Edits to a 74-residue minibinder against the XAC0095 family protein of Dyella flava

A glutamate flanked by leucine, isoleucine and valine stands out in this site, a charge among greasy neighbours on one helix of the XAC0095 family protein from Dyella flava. The binder is a 74-residue helical minibinder. Structures and outcomes here were all computed, not measured: each edit was judged by comparing how a structure prediction model scored the interface with and without it. Whether any of these designs really binds is unknown.

Target sequence: MNQAKRAGLPGPGYLLTREGRRQLEMLRDQFYLMAEIAFVTTQSENDEPLQITRSLLGMCYENHARQLHEILDAIKPT

Starting design: MKKEIIKALIEALEKIRKNNSEDELKALAEVIDEIEEDSESSRYKVLVALAKNAYENPNPTLIDLGLQILKQKL

A model of the two together, with the target as the first chain:
Amino acid sequence: MNQAKRAGLPGPGYLLTREGRRQLEMLRDQFYLMAEIAFVTTQSENDEPLQITRSLLGMCYENHARQLHEILDAIKPT
Amino acid sequence: MKKEIIKALIEALEKIRKNNSEDELKALAEVIDEIEEDSESSRYKVLVALAKNAYENPNPTLIDLGLQILKQKL
Repeated sequence: MNQAKRAGLPGPGYLLTREGRRQLEMLRDQFYLMAEIAFVTTQSENDEPLQITRSLLGMCYENHARQLHEILDAIKPT
Repeated sequence: MKKEIIKALIEALEKIRKNNSEDELKALAEVIDEIEEDSESSRYKVLVALAKNAYENPNPTLIDLGLQILKQKL
């Protein structure tokens, strides 16, 4: 991608680097993975509740928040 | 979805979590090829492909969460 230097963000805006975009796409894919895992059902199963360890759920959200924070820190104002 | 398929996914994810190698990713790809003919194979193919992406960007917490959820479906 050969952007003509901030082609998408003239004036009051933000610049997302190519690496930042890649990181954001990977974070999106991790959310999709969580959704696909949660949608897994068996033939005899209705929408039954899941049992998830509190700390594991929290660490997952914390990890995703940390990834997003790094992406946001890399965004530069124009 | 058949429980045999869920067991195969769990086994593949545990191998990836344990060894973290390209050989385990190839083993996972072979499991995907074997499952592909099932009526729900497109969902499992997406799930496994996303797990491969998570492995390339190490996120063991996500794999551990996935294993916890999948084991409840057995």

The glutamate is the target's Glu36. Around it lie Leu33, Met34, Ile37 and Val40, with Met26, Asp29 and Gln30 further along the helix. A second helix adds Leu56, Met59, Cys60 and Asn63, and a loop adds Leu50, Gln51, Ile52 and Thr53. In the starting model, the binder met this surface mainly with helices 3 and 4 and the loop between them. Arg43 paired with Glu36, Asn59 hydrogen-bonded to Gln30, and Leu62, Leu65 and Ile69 covered greasy ground.

Trial 1. The edits were Ala51 to Met on helix 3 and Leu65 to Pro on helix 4, and together they ranked lower than the starting design, which stayed the best design so far. Ala51 had only grazed the target's Leu33, while Leu65 had rested against Ile52, Leu56 and Cys60. With both edits in place, the model could no longer settle on a reliable placement for the binder. Proline tends to disrupt a helix, which may have contributed, but the pair was not separated.

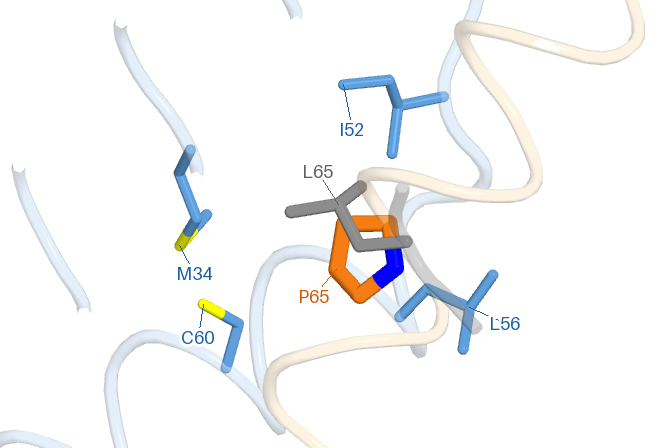
Leu65 to Pro in the binder, old side chain gray and new one orange, with the target's Met34, Ile52, Leu56 and Cys60 in blue. Throughout, dashed lines are the polar contacts of just the one model drawn; the text counts only contacts that most of the models share.

Trial 2. Asn59 to Glu, in the loop before helix 4, ranked lower, and the starting design was kept. Asn59 had hydrogen-bonded to the target's Gln30. Glu59 lost that bond and made only slight contact with Asn63. Nearby, the binder's Leu50 also let go of Asp29 and Tyr32. A likely reason is that a longer, charged side chain did not replace the neutral amide's hydrogen bond.

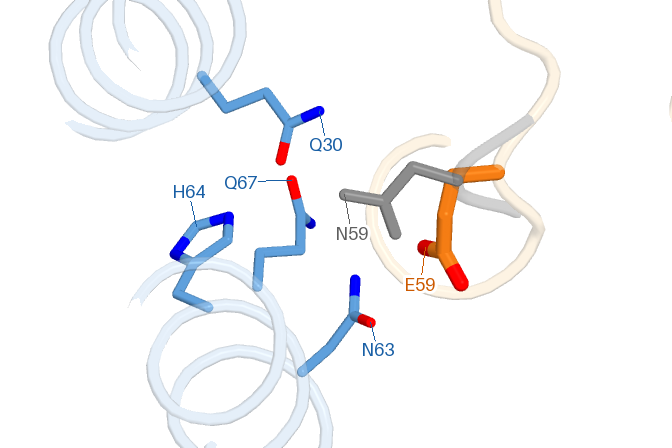
Asn59 to Glu in the binder, near the target's Gln30, Asn63, His64 and Gln67.

Trial 3. Two edits came together, Arg43 to Gln on helix 3 and Asn57 to His in the loop, and the result ranked lower than the best design so far, still the starting one. Arg43 had formed a salt bridge with the target's Glu36, whereas Gln43 had no lasting contact. His57 stayed against Met26, as Asn57 had. The binder also settled differently, and the Asn59 bond to Gln30 disappeared. Losing a positive charge opposite Glu36 may have hurt, though the share of each edit is unknown.

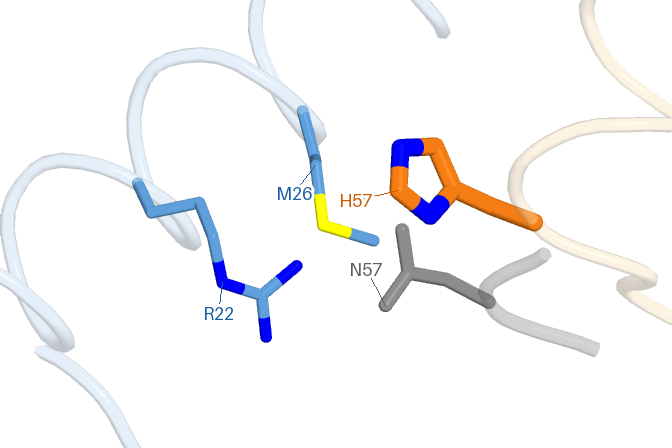
Asn57 to His in the binder, with the target's Arg22 and Met26.

Trial 4. Ile6 to Met on helix 1 was combined with Asn57 to Asp in the loop; this too ranked lower, and the starting design remained in place. Ile6 had touched the target's Val40, a contact that Met6 did not keep. Asp57 still lay against Met26, a greasy partner that offers nothing to a negative charge. The binder shifted on the target and its Arg43 lost Glu36, so the result cannot be pinned on either edit.

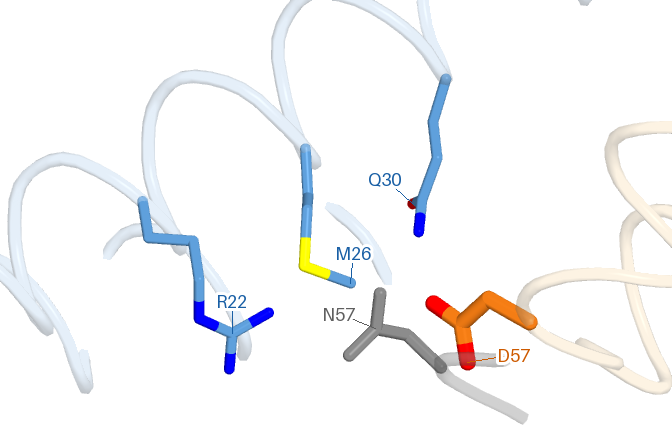
Asn57 to Asp in the binder, with the target's Arg22, Met26 and Gln30.

Trial 5. Lys73 to Leu, near the end of helix 4, ranked far higher than the starting design and became the best design so far. Lys73 had bridged to the target's Glu45 and hydrogen-bonded to the backbone of Val40. Leu73 gave up both and rested against Leu50 instead. The binder took a new position in which Lys45 lay against Glu36 and Val46 reached Ile37 and Val40, while Arg43 no longer paired with Glu36. The greasy side chain probably suited the greasy Leu50 better than a charged one, but the shift means that other contacts may share the credit.

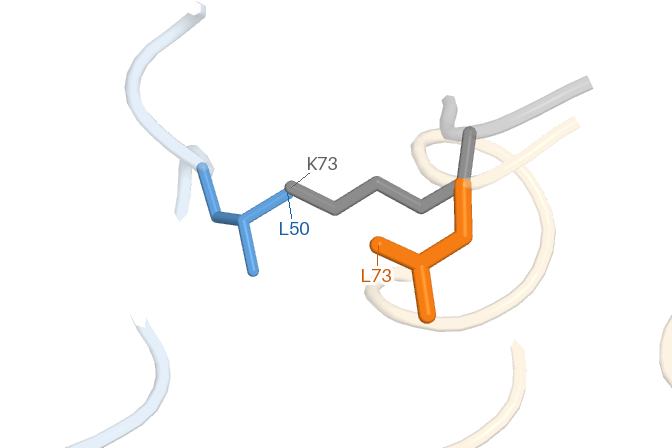
Lys73 to Leu in the binder, the old binder laid onto the new pose, with the target's Leu50.

Trial 6. Met1 to Leu at the start of the chain and Leu50 to Tyr on helix 3 were tried on the Leu73 design. The pair ranked far lower and was dropped. Leu1 gained a contact with the target's Val40, and Tyr50 kept Leu33 while adding Ile37. Yet Lys45 lost Glu36, and Val46 lost both Ile37 and Val40. The larger ring at position 50 may have crowded its neighbours; the two edits were not told apart.

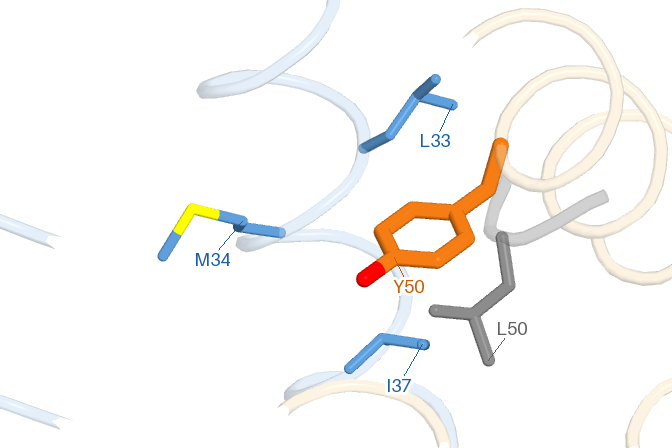
Leu50 to Tyr in the binder, with the target's Leu33, Met34 and Ile37.

Trial 7. Asn59 to Asp in the loop and Ile69 to Trp on helix 4 ranked far lower together, leaving the Leu73 design as the best so far. Asn59 had by now been hydrogen-bonded to both Gln30 and Asn63 of the target, and Asp59 held only Asn63. Trp69 kept Ile37 and Leu50 but exchanged Ile52 for Thr41. The binder's Leu73 also came away from Leu50. Tryptophan's bulk may have been too much where isoleucine had fitted, though Asp59 could be equally to blame.

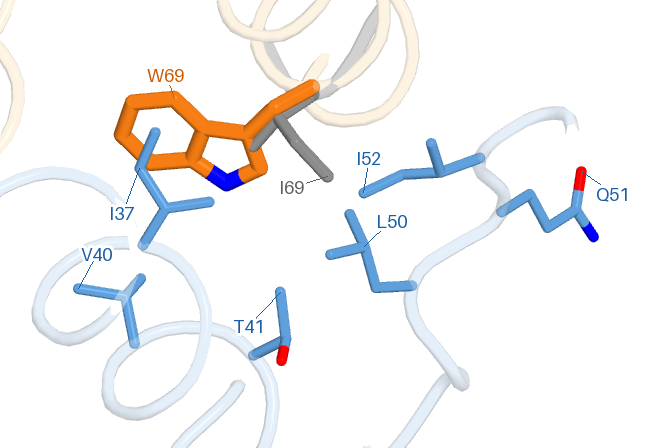
Ile69 to Trp in the binder, with the target's Ile37, Val40, Thr41, Leu50, Gln51 and Ile52.

Trial 8. On helix 3, Val46 to Pro and Ala49 to Lys were made together, and the design ranked far lower than the best so far, which was unchanged. Pro46 kept the target's Glu36 and Val40 but lost Ile37. Lys49 left Leu33 and formed a salt bridge with Glu36, while Lys45 lost its own contact with that glutamate. The new charge pair evidently did not make up for the rest, and a proline within a helix is a plausible part of the cost.

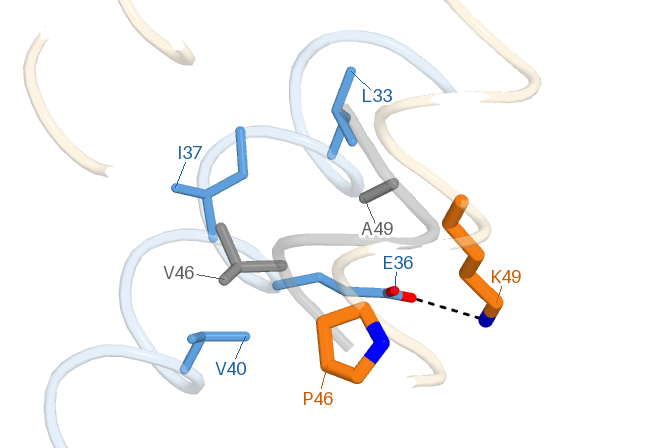
Val46 to Pro and Ala49 to Lys in the binder, with the target's Leu33, Glu36, Ile37 and Val40.

Trial 9. Gln72 to Gly, late in helix 4, ranked far lower, and the Leu73 design stood. Gln72 had lain against the target's Leu50 and Gln51, with its side chain hydrogen-bonded to the backbone of Gln51. Glycine has no side chain to do either job, and the model found no dependable placement for the edited binder. As this was a single edit, the predicted loss belongs to it.

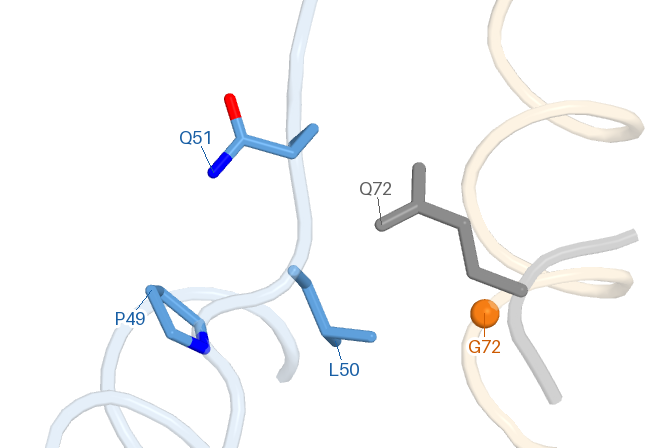
Gln72 to Gly in the binder, with the target's Pro49, Leu50 and Gln51.

Trial 10. Leu50 to Arg on helix 3 and Leu73 to Met on helix 4 ranked far lower as a pair, so neither was carried forward. Arg50 formed a salt bridge with the target's Asp29 and touched Tyr32, but gave up Leu33. Met73 moved from Leu50 to Thr41. The binder shifted, and the contacts of Lys45 with Glu36 and of Val46 with Ile37 and Val40 were lost. A charged side chain probably fitted poorly beside Leu33, even with Asp29 in reach, but Met73 clouds the reading.

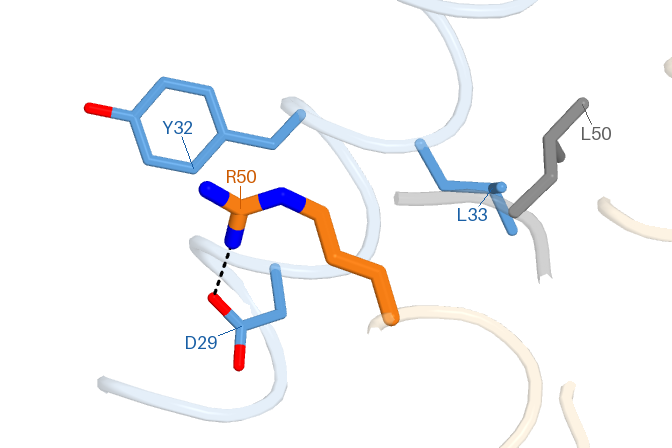
Leu50 to Arg in the binder, the old binder laid onto the new pose, with the target's Asp29, Tyr32 and Leu33.

Trial 11. Leu50 to Phe and Glu56 to Ser, both on helix 3, ranked far lower, and the Leu73 design was retained. Phe50 kept the target's Leu33 and added Ile37. Ser56 removed a negative charge that had sat close to Asp29, which by itself might have been expected to help. Against that, Lys45 lost Glu36 and Val46 lost Ile37. As with tyrosine, the larger ring may have displaced its neighbours, though the edits came together.

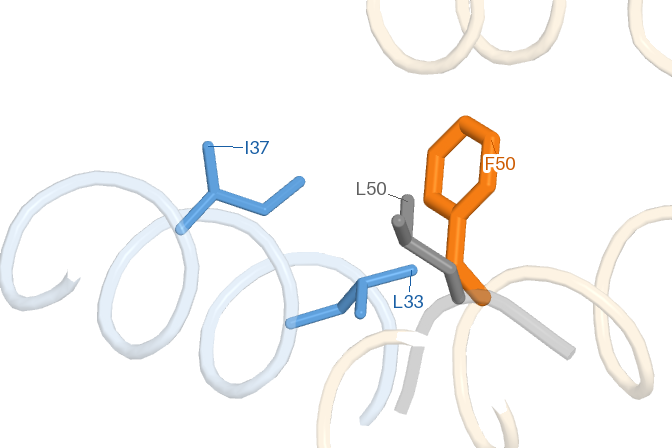
Leu50 to Phe in the binder, with the target's Leu33 and Ile37.

Trial 12. Ala49 to Leu on helix 3 and Thr61 to Val at the start of helix 4 together ranked higher than the Leu73 design, and both were carried forward in a new best design so far. Leu49 kept the target's Leu33 and extended to Glu36. Val61 stayed against Met59 and Cys60, just as Thr61 had. Leu62 and Leu65 both gained Met34. More greasy surface against a largely greasy site is the likely reason, but the gain cannot be divided between the edits.

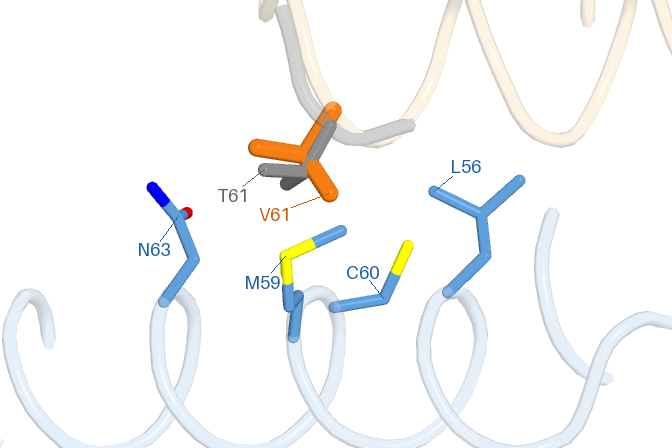
Thr61 to Val in the binder, with the target's Leu56, Met59, Cys60 and Asn63.

Trial 13. Asn59 to Glu was tried again, now beside Leu49, Val61 and Leu73, and it again ranked lower, so Asn59 was kept. Glu59 held its hydrogen bond to the target's Asn63 and gained a salt bridge with Arg66, but lost Gln30. The binder's Leu62 also left Leu33 and Met34. The added charge pair seemingly did not repay the loss of the neutral amide's bond to Gln30.

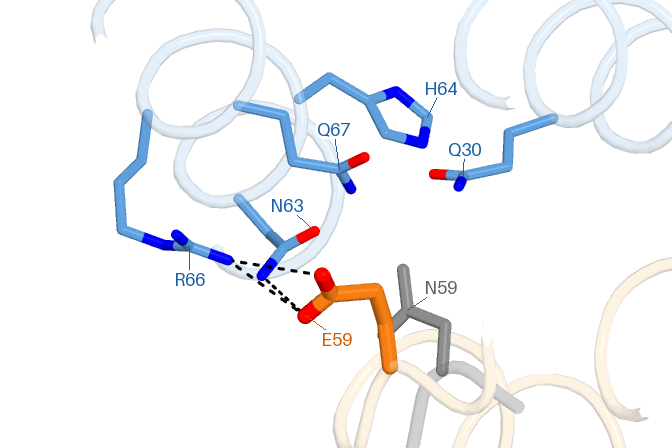
Asn59 to Glu in the binder, with the target's Gln30, Asn63, His64, Arg66 and Gln67.

Trial 14. Leu50 to Ala on helix 3, made alone, ranked far lower than the best design so far, which did not change. Leu50 had rested against the target's Leu33, and the short Ala50 only grazed it. Lost greasy contact is the simplest explanation.

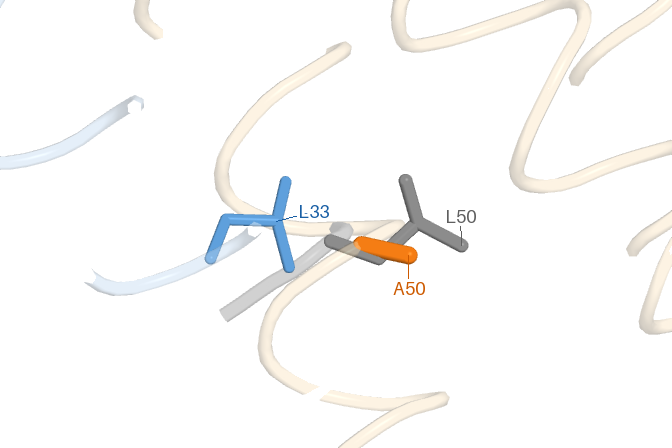
Leu50 to Ala in the binder, with the target's Leu33.

Trial 15. Ser42 to Lys, in the loop before helix 3, ranked level with the best design so far and was not adopted. Ser42 had scarcely met the target's Gln43, and Lys42 had no lasting contact at all. Elsewhere, the side chain of Asn53 gained a hydrogen bond to the backbone of Gln30, while Lys45 lost its salt bridge with Glu36. A position so far from the target would be expected to matter little.

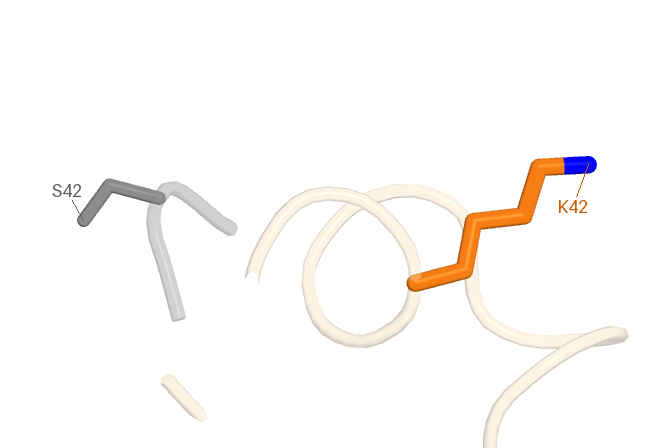
Ser42 to Lys in the binder, the old binder laid onto the new pose, with no target residue close enough to be drawn.

Trial 16. Val46 to Ile and Leu50 to Ala, both on helix 3, ranked far lower together, and the best design so far was kept. Ile46 stayed on the target's Glu36 and Val40 but exchanged Ile37 for Leu33. Ala50 still touched Leu33, with less side chain to offer. Since Ala50 alone had already ranked far lower, it could account for the drop, and the effect of Ile46 remains unknown.

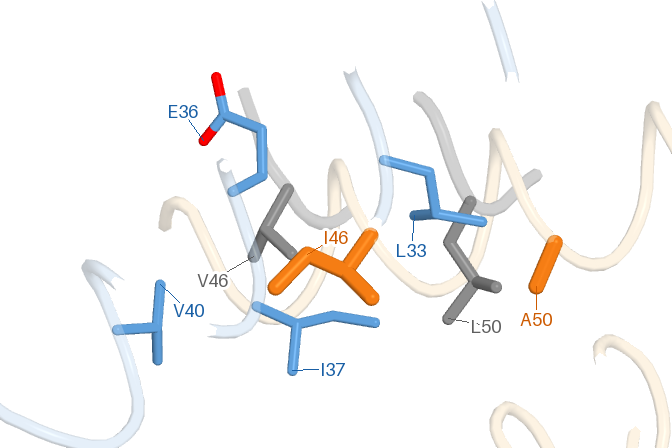
Val46 to Ile and Leu50 to Ala in the binder, with the target's Leu33, Glu36, Ile37 and Val40.

Trial 17. Ser42 to Lys was paired with Leu50 to Ala, and the design ranked far lower than the best so far, which again stood. Lys42 had no lasting contact with the target, and Ala50 kept a contact with Leu33. Lys42 had made no difference alone, so the smaller side chain at position 50 is the likelier cause.

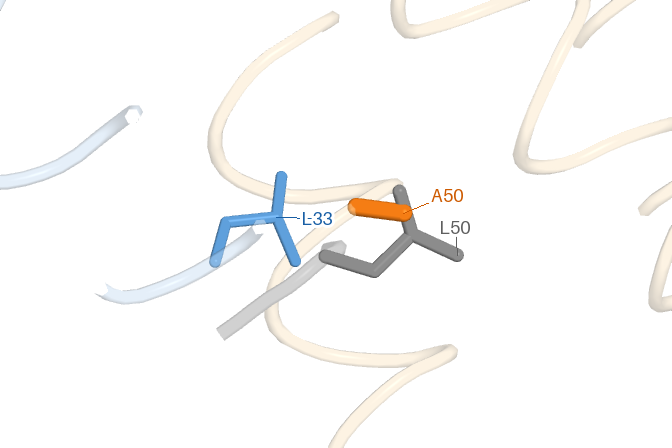
Leu50 to Ala in the binder, with the target's Leu33.

Trial 18. Leu47 to Ala on helix 3 ranked lower, and the best design so far was left as it was. Neither Leu47 nor Ala47 had a lasting contact with the target, although the neighbouring Leu49 lost Leu33. The contacts do not fully explain the result; the smaller side chain may have acted indirectly, through the binder's own structure.

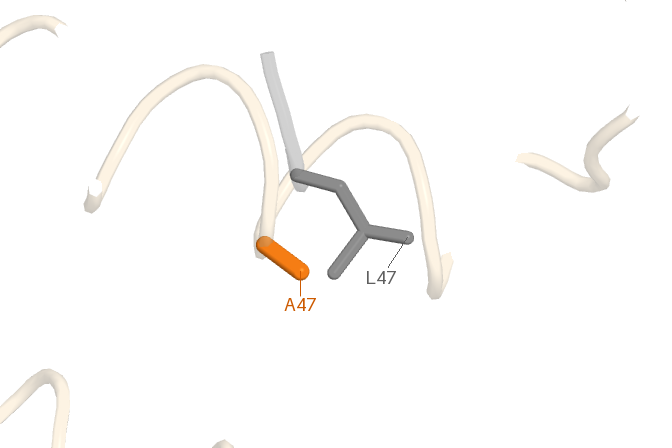
Leu47 to Ala in the binder, with no target residue close enough to be drawn.

The best design overall was the one from trial 12, carrying Leu49, Val61 and Leu73. It ranked far higher than the starting design, and its interface was predicted with confidence.

Final design: MKKEIIKALIEALEKIRKNNSEDELKALAEVIDEIEEDSESSRYKVLVLLAKNAYENPNPVLIDLGLQILKQLL

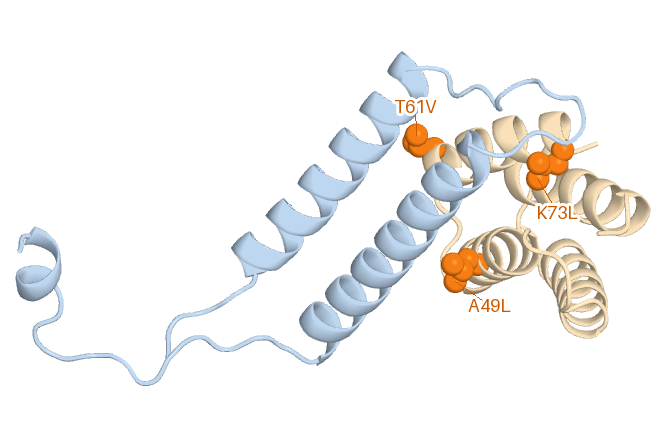
The whole final complex, target pale blue and binder pale orange, with the side chains that differ from the start as orange spheres.

What this target wants from a binder, as far as the predictions go, is a greasy surface of the right size with a few well-placed polar contacts. On helix 3, position 50 favored leucine against the target's Leu33. Alanine ranked far lower there by itself, and tyrosine, phenylalanine and arginine did so only alongside other edits. Leucine at 49 and valine at 61 were favored as a pair. Valine at 46 met Glu36, Ile37 and Val40, and its replacements were never tested alone.

On helix 4, position 73 favored leucine over lysine, close to the target's Leu50. Gln72 needed its side chain, which reached the backbone of Gln51. Leu65 and Ile69 covered greasy ground around Ile37 and Ile52, and proline at 65 or tryptophan at 69 looked unwise, though each was tried with a partner. Leu62 and Gln68 also made steady contacts but were never edited.

In the loop, Asn59 was best left neutral: glutamate ranked lower in both settings, despite gaining Arg66 in one of them. Lys45 offered a positive charge to Glu36, but new salt bridges elsewhere did not rescue the designs that lost greasy contacts. The predictions therefore favor keeping medium-sized greasy side chains on helices 3 and 4, keeping the amides at 59 and 72, and avoiding proline within those helices. They also advise caution with residues that never touch the target, since trimming Leu47 carried a cost while changing Ser42 did not.